# Maturing an antibody Fv against a VOC domain-containing protein

The target was a VOC domain-containing protein from unclassified Candidatus Omnitrophota, and the binder was an antibody Fv with a heavy chain (HC) and a light chain (LC). Both structures and binding effects here are model estimates, not laboratory measurements.

Target sequence: MRFGHVAITVSDLERSELFYEHVFGFLRIDKIRDKEFTISIMKKDGIVLELFSALNSLSFPGYRKNLETDLRTCGVKHFAFSVDDIEKEYNRLKDKGVEFLTGIKSLNAKTRYFFIRDPDGIFIEIVQDNE

Starting binder, HC then LC: VH: QVQLQQSDAELVKPGASVKISCKASGYTFTDYSIHWAKQKPEQGLEWIGYIYPSNGGTKYNEKFKGKATLTADKSSSTAYMQLNSLTSEDSAVYFCKRRRVDHWGQGTTLTVSS VL: DIQMTQSPASLSVSVGETVTITCRASENIQIFLAWYQQKQGKSPQLLVYAIDTLGDGVPSRFSGSGSGTQYSLKINSLQSEDFGSYYCQHSYNYPLTFGGGTRLEIK

This is the structural model for those sequences.
């Protein structure tokens, strides 16, 4: 058994495809269509991200758009990318014009992180763990 | 090679309707939206709306609601824009384009003359 | 609606010069900024998307930069084929909107 995918619902499929392609290097490898949903299957380095688009999607609730209140809300929180050099990644994302939620913070002596938002306000963590 | 081939220039009278076609080739037609834009020499470019050929889903610039109707025919890989109740203000070059930032058709000149 | 304010409206420059065209969005549009070139009587052609990514076949003398609300297109060592009109466009949300354009003319 291995980790298969993360799925997110997005309000604008082509906008989100562009974001994950150009910010994180995902490539769309397939698209699944039915009457209610279109799903873009995006892949990078064995990681699969599914972007769901629905004709009548529900809005991302406001209490989940703030990190503090989202952490108090039951359910899936965010996903993360581990990086070798968090300062380099921070500067790269800044140059790309990505929306930052935090600056670089320390969790403990070995782990540093920051958060960004995708176009729908979904939280993405960038983390560096020193071994 | 991605190509969007638009229909020929049109000369029409006020009050008529016109249907501009945009035939796609070089990619899977149902994979991407088709957007439409209007260009007048003095007014620059305006976005009209899009259609997703896969499910027929559309979105319109509020300015063009009631003026433009977007459709697509999957079997011929062709998108269409119909413009109704034409006036001289509708005289422009109209472009189709793939996705929100991708390839453009060659343009279709519409002249509305009384 | 997001307004795109493009400047300058026109430039008169010589072959070999370096040019910068700017575009300001009325609100944060993140990465969703593109630049198009339009030659007289032709359709627009994609130059840059996602702020700084060159379209297919676009010469490296073109470069894009910016973030948030302020964006620039730079053309190094202008060539004779670079004269024409340039437009920025945001694709963050709807309606999509264009800058007013910059006409680049031979001095």
């Amino acid at each position: 058994m291995r980790f298969g995918h993360v799925a997110i619902t997005v309000s604008d499929l082509e906008r989100s495809e562009l974001f994950y392609e150009h910010v994180f290097g995902f490539l769309r490898i397939d698209k699944i269509r039915d009457k209610e949903f279109t799903i873009s299957i995006m892949k990078k380095d064995g990681i699969v991200l599914e972007l769901f688009s629905a004709l009548n999607s529900l809005s991302f609730p406001g209490y989940r758009k703030n990190l503090e209140t989202d952490l108090r809300t039951c359910g899936v929180k965010h996903f993360a990318f581990s990086v070798d050099d968090i300062e380099k990644e921070y500067n790269r994302l800044k140059d790309k014009g990505v929306e930052f939620l935090t600056g670089i913070k320390s969790l403990n002596a070995k782990t540093r992180y920051f958060f960004i938002r995708d176009p729908d306000g979904i939280f993405i963590e960038i983390v560096q763990d020193n071994e | 090679q991605v190509q969007l081939q638009q229909s020929d220039a049109e000369l029409v009278k006020p009050g008529a309707s016109v249907k501009i076609s945009c035939k796609a080739s070089g990619y899977t037609f149902t994979d991407y939206s088709i957007h439409w834009a209007k260009q007048k020499p003095e007014q620059g470019l305006e976005w009209i709306g899009y259609i997703y050929p896969s499910n027929g889903g559309t979105k319109y610039n509020e300015k063009f609601k009631g003026k433009a109707t977007l459709t697509a025919d999957k079997s011929s890989s062709t998108a269409y824009m119909q413009l109704n109740s034409l006036t001289s203000e509708d005289s422009a070059v109209y472009f189709c384009k793939r996705r929100r930032v991708d390839h453009w058709g060659q343009g279709t000149t519409l002249t509305v003359s009384s | 609606d997001i307004q795109m304010t493009q400047s300058p409206a026109s430039l008169s420059v010589s072959v070999g010069e370096t040019v910068t065209i700017t575009c300001r969005a009325s609100e944060n549009i993140q990465i969703f900024l593109a630049w198009y070139q339009q030659k007289q009587g032709k359709s627009p052609q994609l130059l840059v998307y996602a702020i700084d990514t060159l379209g297919d076949g676009v010469p490296s003398r073109f470069s894009g930069s910016g973030s948030g609300t302020q964006y620039s297109l730079k053309i190094n060592s202008l060539q004779s084929e670079d004269f024409g009109s340039y437009y920025c466009q945001h694709s963050y949300n709807y309606p999509l909107t264009f800058g007013g354009g910059t006409r680049l003319e031979i001095k």

Residues are numbered sequentially along each chain, not by an antibody scheme.

## The site

The target offered a mixed surface. Acidic Asp12, Glu14, Glu17 and Glu21 lay near basic Arg15, while Arg28, Lys31 and Arg33 formed a basic strand patch. Leu18, Phe19 and Val23 supplied greasy surface, bordered by Lys96.

In the starting model, HC Asp31 in CDR-H1 paired with target Arg28 and Arg33, and HC Arg100 in CDR-H3 paired with target Asp12. LC Ile31 and LC Phe32 in CDR-L1 covered the greasy area, and LC Asp52 in CDR-L2 paired with target Lys96.

## LC Y92D

The LC Y92D candidate was predicted to engage the target far less strongly than the current lead, the starting design, which was kept. LC Tyr92, in CDR-L3, had made a backbone hydrogen bond to target Arg15. Asp92 replaced it with a salt bridge to the same residue, a swap that looks favorable on paper. The contacts do not readily explain the large loss.

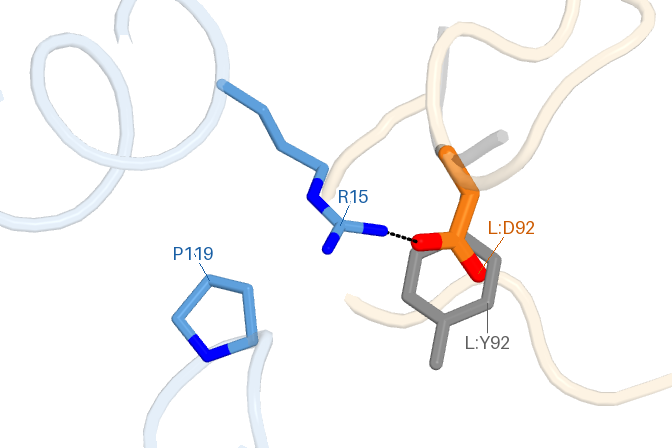
LC Y92D beside target Arg15 and Pro119, with the old side chain gray, the new one orange and target residues blue. Only one of the repeated predictions is pictured each time, with dashes for its possible hydrogen bonds; the description keeps to bonds found in a majority of the models.

## HC R100K / LC Y49F/S91F

The effect of HC R100K with LC Y49F and S91F on binding was predicted to be detrimental, so the lead stayed. HC Lys100 kept the salt bridge to target Asp12. LC Phe49, a framework residue, still touched target His22 but lost Leu18, which the new LC Phe91 in CDR-L3 now covered. Elsewhere, LC Tyr94 let go of target Asp12, perhaps part of the cost. The three mutations cannot be separated.

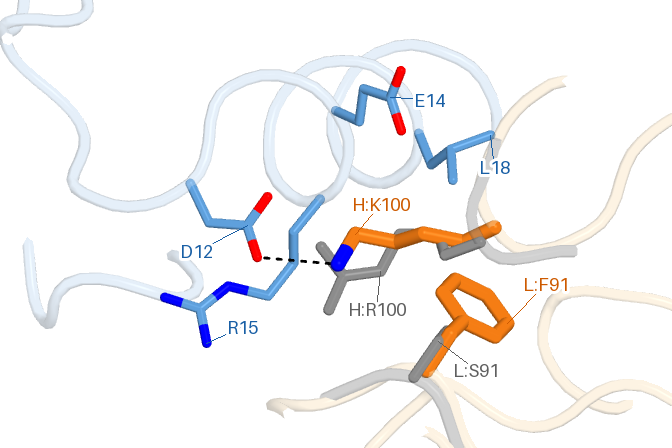
HC R100K and LC S91F near target Asp12, Glu14, Arg15 and Leu18.

## LC I31D

The complex formed by the target and the binder bearing LC I31D was predicted to be much looser than with the current lead, which was retained. LC Ile31 had sat against target Phe19, Val23 and Lys96. With Asp31, the model gave no reliable placement, so its contacts cannot be read. A likely reason is that a charged side chain suits this greasy surface poorly.

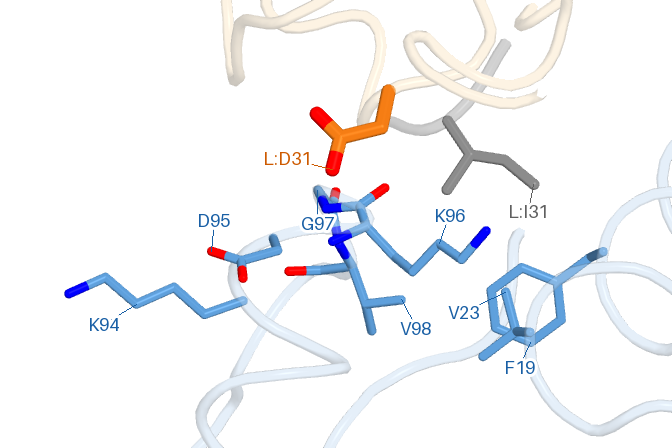
LC I31D, laid onto the earlier design's pose, near target Phe19, Val23 and Lys94 to Val98.

## HC D31P

Should HC D31P have been adopted, the target would have been held far more weakly, according to the prediction; the lead was unchanged. HC Asp31 had made salt bridges to target Arg28 and Arg33 and a backbone hydrogen bond to Lys31. Pro31 kept only faint contact there, and new contacts from HC Ser54 to Arg33 did not make up the difference. The loss of negative charge beside a basic patch probably mattered most.

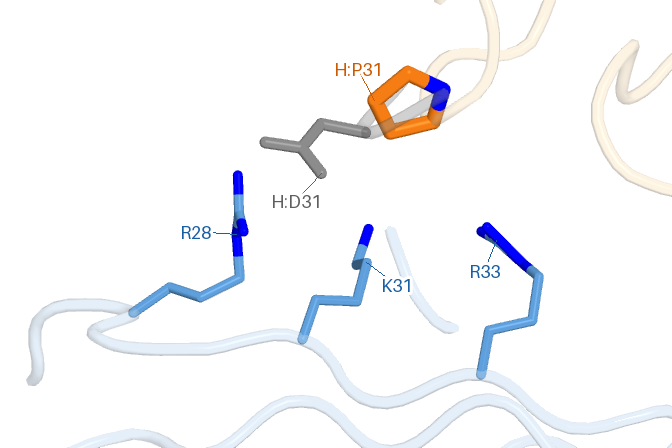
HC D31P at target Arg28, Lys31 and Arg33.

## HC R99Y

As for HC R99Y on this binder, it was predicted to bind the target about as well as the current lead, which was kept. HC Arg99, in CDR-H3, had rested on target Glu14. Tyr99 stayed there and added a hydrogen bond to that residue's backbone. Meanwhile, neighboring HC Arg100 exchanged its salt bridge with target Asp12 for one with Glu21. These shifts may simply have balanced out.

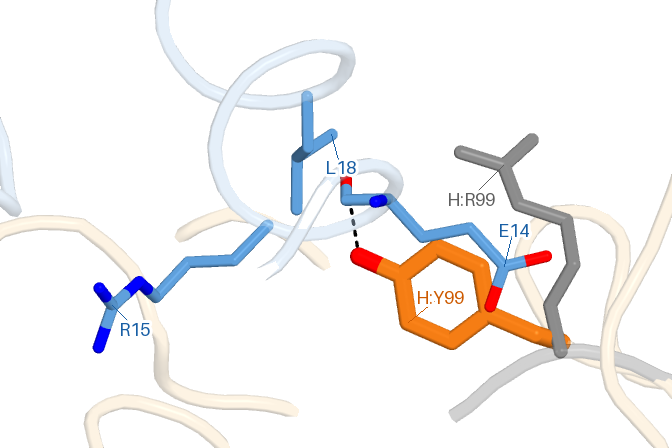
HC R99Y near target Glu14, Arg15 and Leu18.

## LC D52V

The LC D52V candidate was predicted to engage the target about as strongly as the current lead, so nothing was carried forward. LC Asp52 had formed a salt bridge with target Lys96, whereas Val52 lay against the same side chain. Lysine has a long hydrocarbon stretch as well as a charge, which may be why a nonpolar partner could stand in for an acidic one.

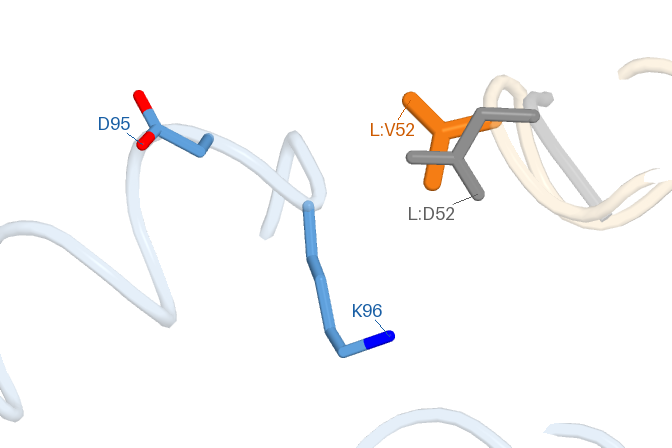
LC D52V beside target Asp95 and Lys96.

## LC Y49L

The effect of LC Y49L on binding was predicted to be favorable, and the mutation was carried forward into a new lead. LC Tyr49 had touched target Leu18 and His22; Leu49 kept only His22. The gains appeared nearby: LC Ile31 reached target Val98, and LC Ala50 made a backbone hydrogen bond to Lys96. LC Tyr94 lost its contacts with Asp12. The smaller side chain may have let the light chain settle more closely.

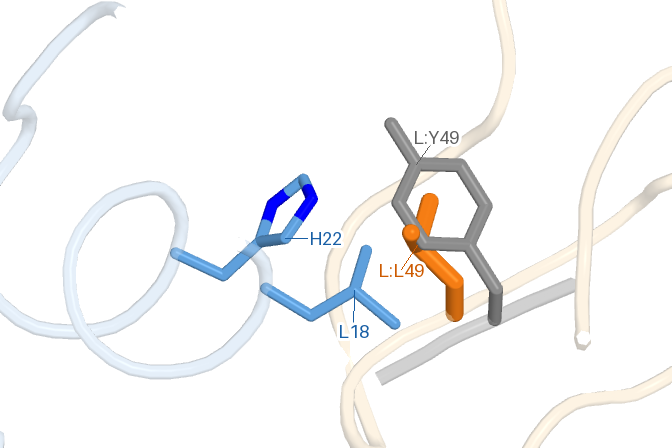
LC Y49L at target Leu18 and His22.

## LC I31L/L49Y/D52S

The complex formed by the target and the binder bearing LC I31L, L49Y and D52S was predicted to be looser than with the current lead, which stood. LC Leu31 touched only target Phe19, where Ile31 had also reached Val23, Lys96, Gly97 and Val98. LC Ser52 lost the salt bridge to Lys96. Restoring Tyr49 undid the previous gain, so it probably contributed, though the shares of the other two remain unknown.

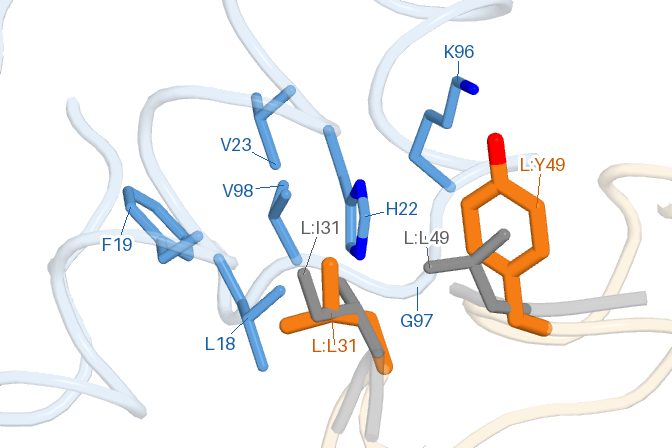
LC I31L and L49Y near target Leu18, Phe19, His22, Val23 and Lys96 to Val98.

## HC Y52R/S54H / LC F32L

Should HC Y52R and S54H with LC F32L have been adopted, the target would have been held more weakly, by prediction; the lead remained. In CDR-H2, HC Arg52 gave up a hydrogen bond to target Lys31 for a salt bridge with Asp12, and HC His54 added a hydrogen bond to Thr38. LC Leu32 lost contact with target Phe19 and Pro119. Replacing the broad aromatic ring may have cost more than the polar gains returned, but the mutations were not isolated.

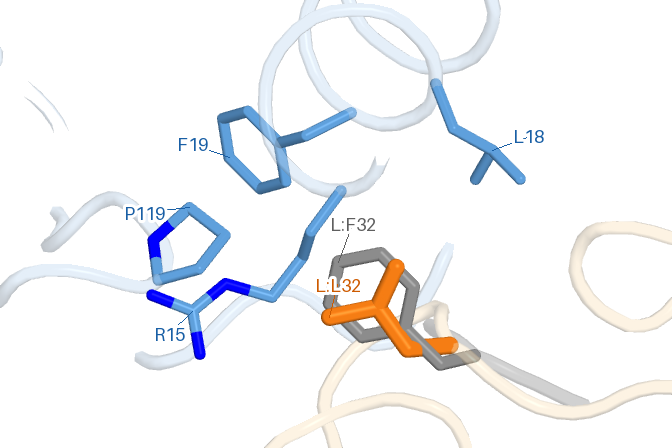
LC F32L near target Arg15, Leu18, Phe19 and Pro119.

## HC T30E / LC Q30Y/Y94K

As for HC T30E with LC Q30Y and Y94K, the set was predicted to bind the target more tightly, and all three entered the new lead. HC Glu30, in CDR-H1, gained a salt bridge with target Arg33, a sensible match of charges. LC Tyr30 traded a hydrogen bond to target Glu99 for packing on Gly97 and Glu99. LC Lys94 had no steady contact. The credit cannot be divided.

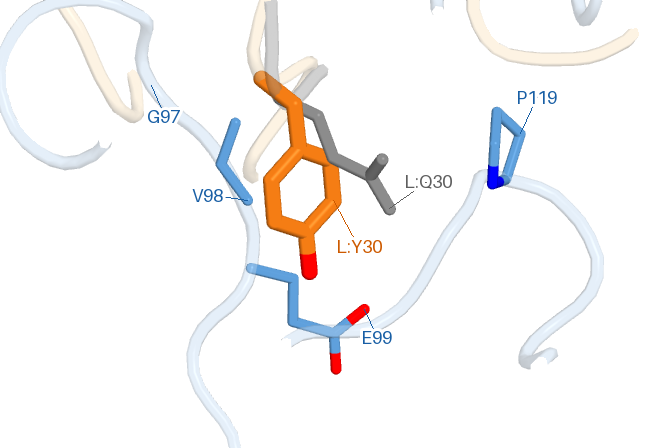
LC Q30Y near target Gly97, Val98, Glu99 and Pro119.

## HC E30K / LC I31L/Y92R

The candidate with HC E30K and LC I31L and Y92R was predicted to engage the target less strongly than the current lead, which was kept. HC Lys30 put positive charge beside target Arg33, and LC Arg92 did the same beside Arg15, despite gaining a salt bridge with Glu99. Repulsion between like charges is a plausible reason. LC Leu31 gained a backbone hydrogen bond to target Gly97.

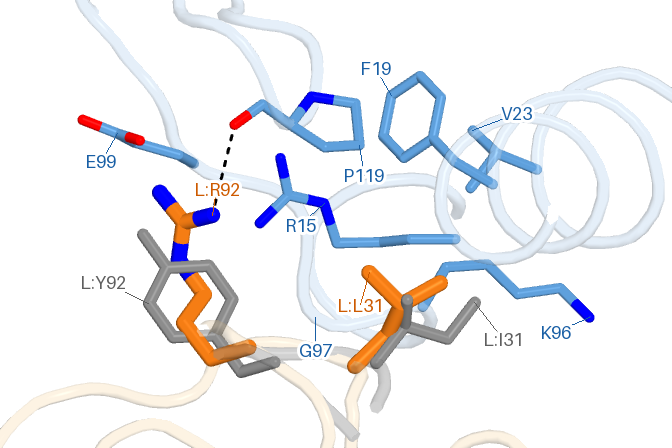
LC I31L and Y92R near target Arg15, Phe19, Val23, Lys96, Gly97, Glu99 and Pro119.

## HC E30W/H35R/Y52L

The effect of HC E30W, H35R and Y52L on binding was predicted to be strongly detrimental, and the lead did not change. HC Trp30 still covered target Arg33 but lost the salt bridge. HC Leu52 lost the hydrogen bond to target Lys31, while HC Arg35 gained a salt bridge with Glu14. Losing polar partners for the basic patch may explain part of the drop, though the combination hides each share.

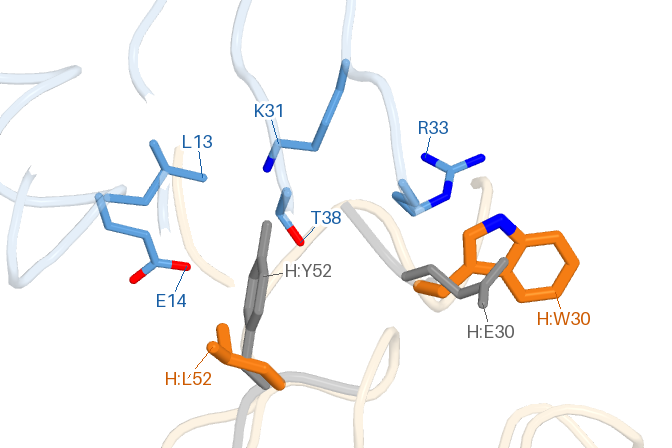
HC E30W and Y52L near target Leu13, Glu14, Lys31, Arg33 and Thr38.

## LC I29V/I31L/I51L

The complex formed by the target and the binder bearing LC I29V, I31L and I51L was predicted to be tighter than with the current lead, so all three were carried forward. LC Leu31 now met target Leu18, Phe19 and Lys96 and made a backbone hydrogen bond to Gly97. LC Leu51, in CDR-L2, settled on Lys96. LC Val29 had no steady contact, as before. Better nonpolar coverage is a reasonable explanation for the set as a whole.

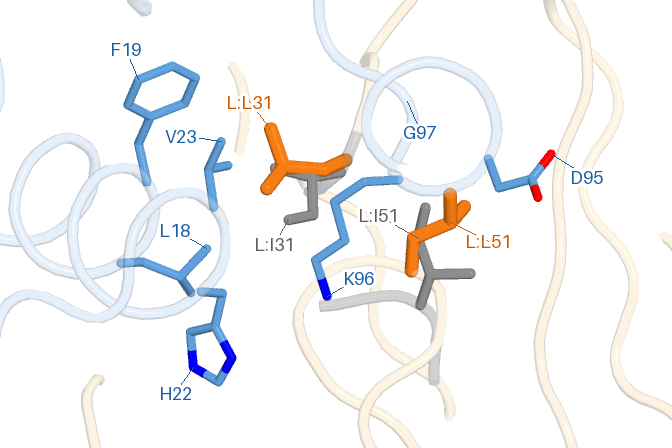
LC I31L and I51L near target Leu18, Phe19, His22, Val23 and Asp95 to Gly97.

## HC S54Y

Should HC S54Y have been adopted, the target would have been held about equally tightly, the model predicted, and the lead stayed as it was. HC Tyr54 still rested on target Arg33, as Ser54 had. Its neighbors lost contacts, including the HC Tyr52 hydrogen bond to Lys31. The larger ring apparently brought no net benefit.

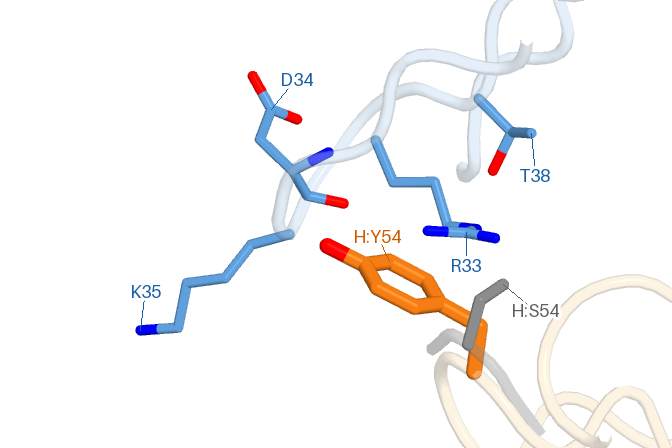
HC S54Y near target Arg33, Asp34, Lys35 and Thr38.

## The final design

The best design was therefore the lead carrying HC T30E and LC I29V, Q30Y, I31L, Y49L, I51L and Y94K. It was predicted to bind far more strongly than the start, with a confidently modeled interface.

Final binder, HC then LC: VH: QVQLQQSDAELVKPGASVKISCKASGYTFEDYSIHWAKQKPEQGLEWIGYIYPSNGGTKYNEKFKGKATLTADKSSSTAYMQLNSLTSEDSAVYFCKRRRVDHWGQGTTLTVSS VL: DIQMTQSPASLSVSVGETVTITCRASENVYLFLAWYQQKQGKSPQLLVLALDTLGDGVPSRFSGSGSGTQYSLKINSLQSEDFGSYYCQHSYNKPLTFGGGTRLEIK

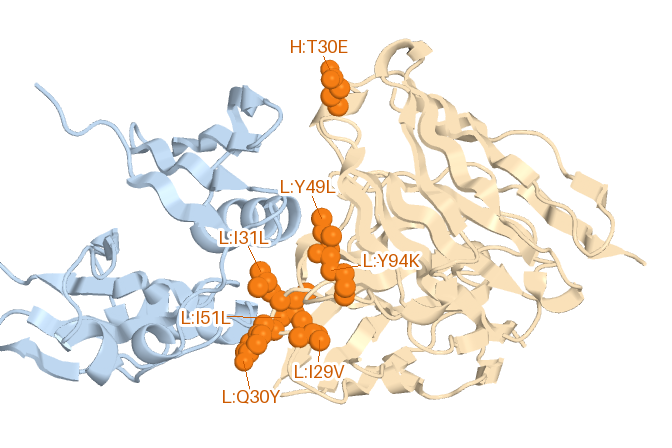
The whole final complex, with the target pale blue, the binder pale orange and the side chains that differ from the start shown as orange spheres.

## What this target wants from a binder

The predictions favored negative charge from CDR-H1 against target Arg28, Lys31 and Arg33. HC Asp31 was the clearest case, since its loss alone was costly. HC Glu30 appeared to help, though it was only ever tested in combinations. HC Arg99 and Arg100 faced the acidic residues in the final model, but Tyr99 was tolerated.

On the light chain, position 31 called for a nonpolar side chain: Asp failed badly in the model, while Leu appeared in both stronger and weaker combinations, so its value depended on context. Leu was favored over Tyr at position 49. Phe32 and Leu51 added nonpolar contact, with less certain individual worth. Position 52 accepted either Asp or Val beside target Lys96. Tyr92 was best left alone, as both replacements appeared in weaker candidates, although only Asp was tested singly.

The predictions advised against charge on the greasy surface, positive charge beside Arg15 or Arg33, and trusting one new salt bridge to repay what a mutation removes.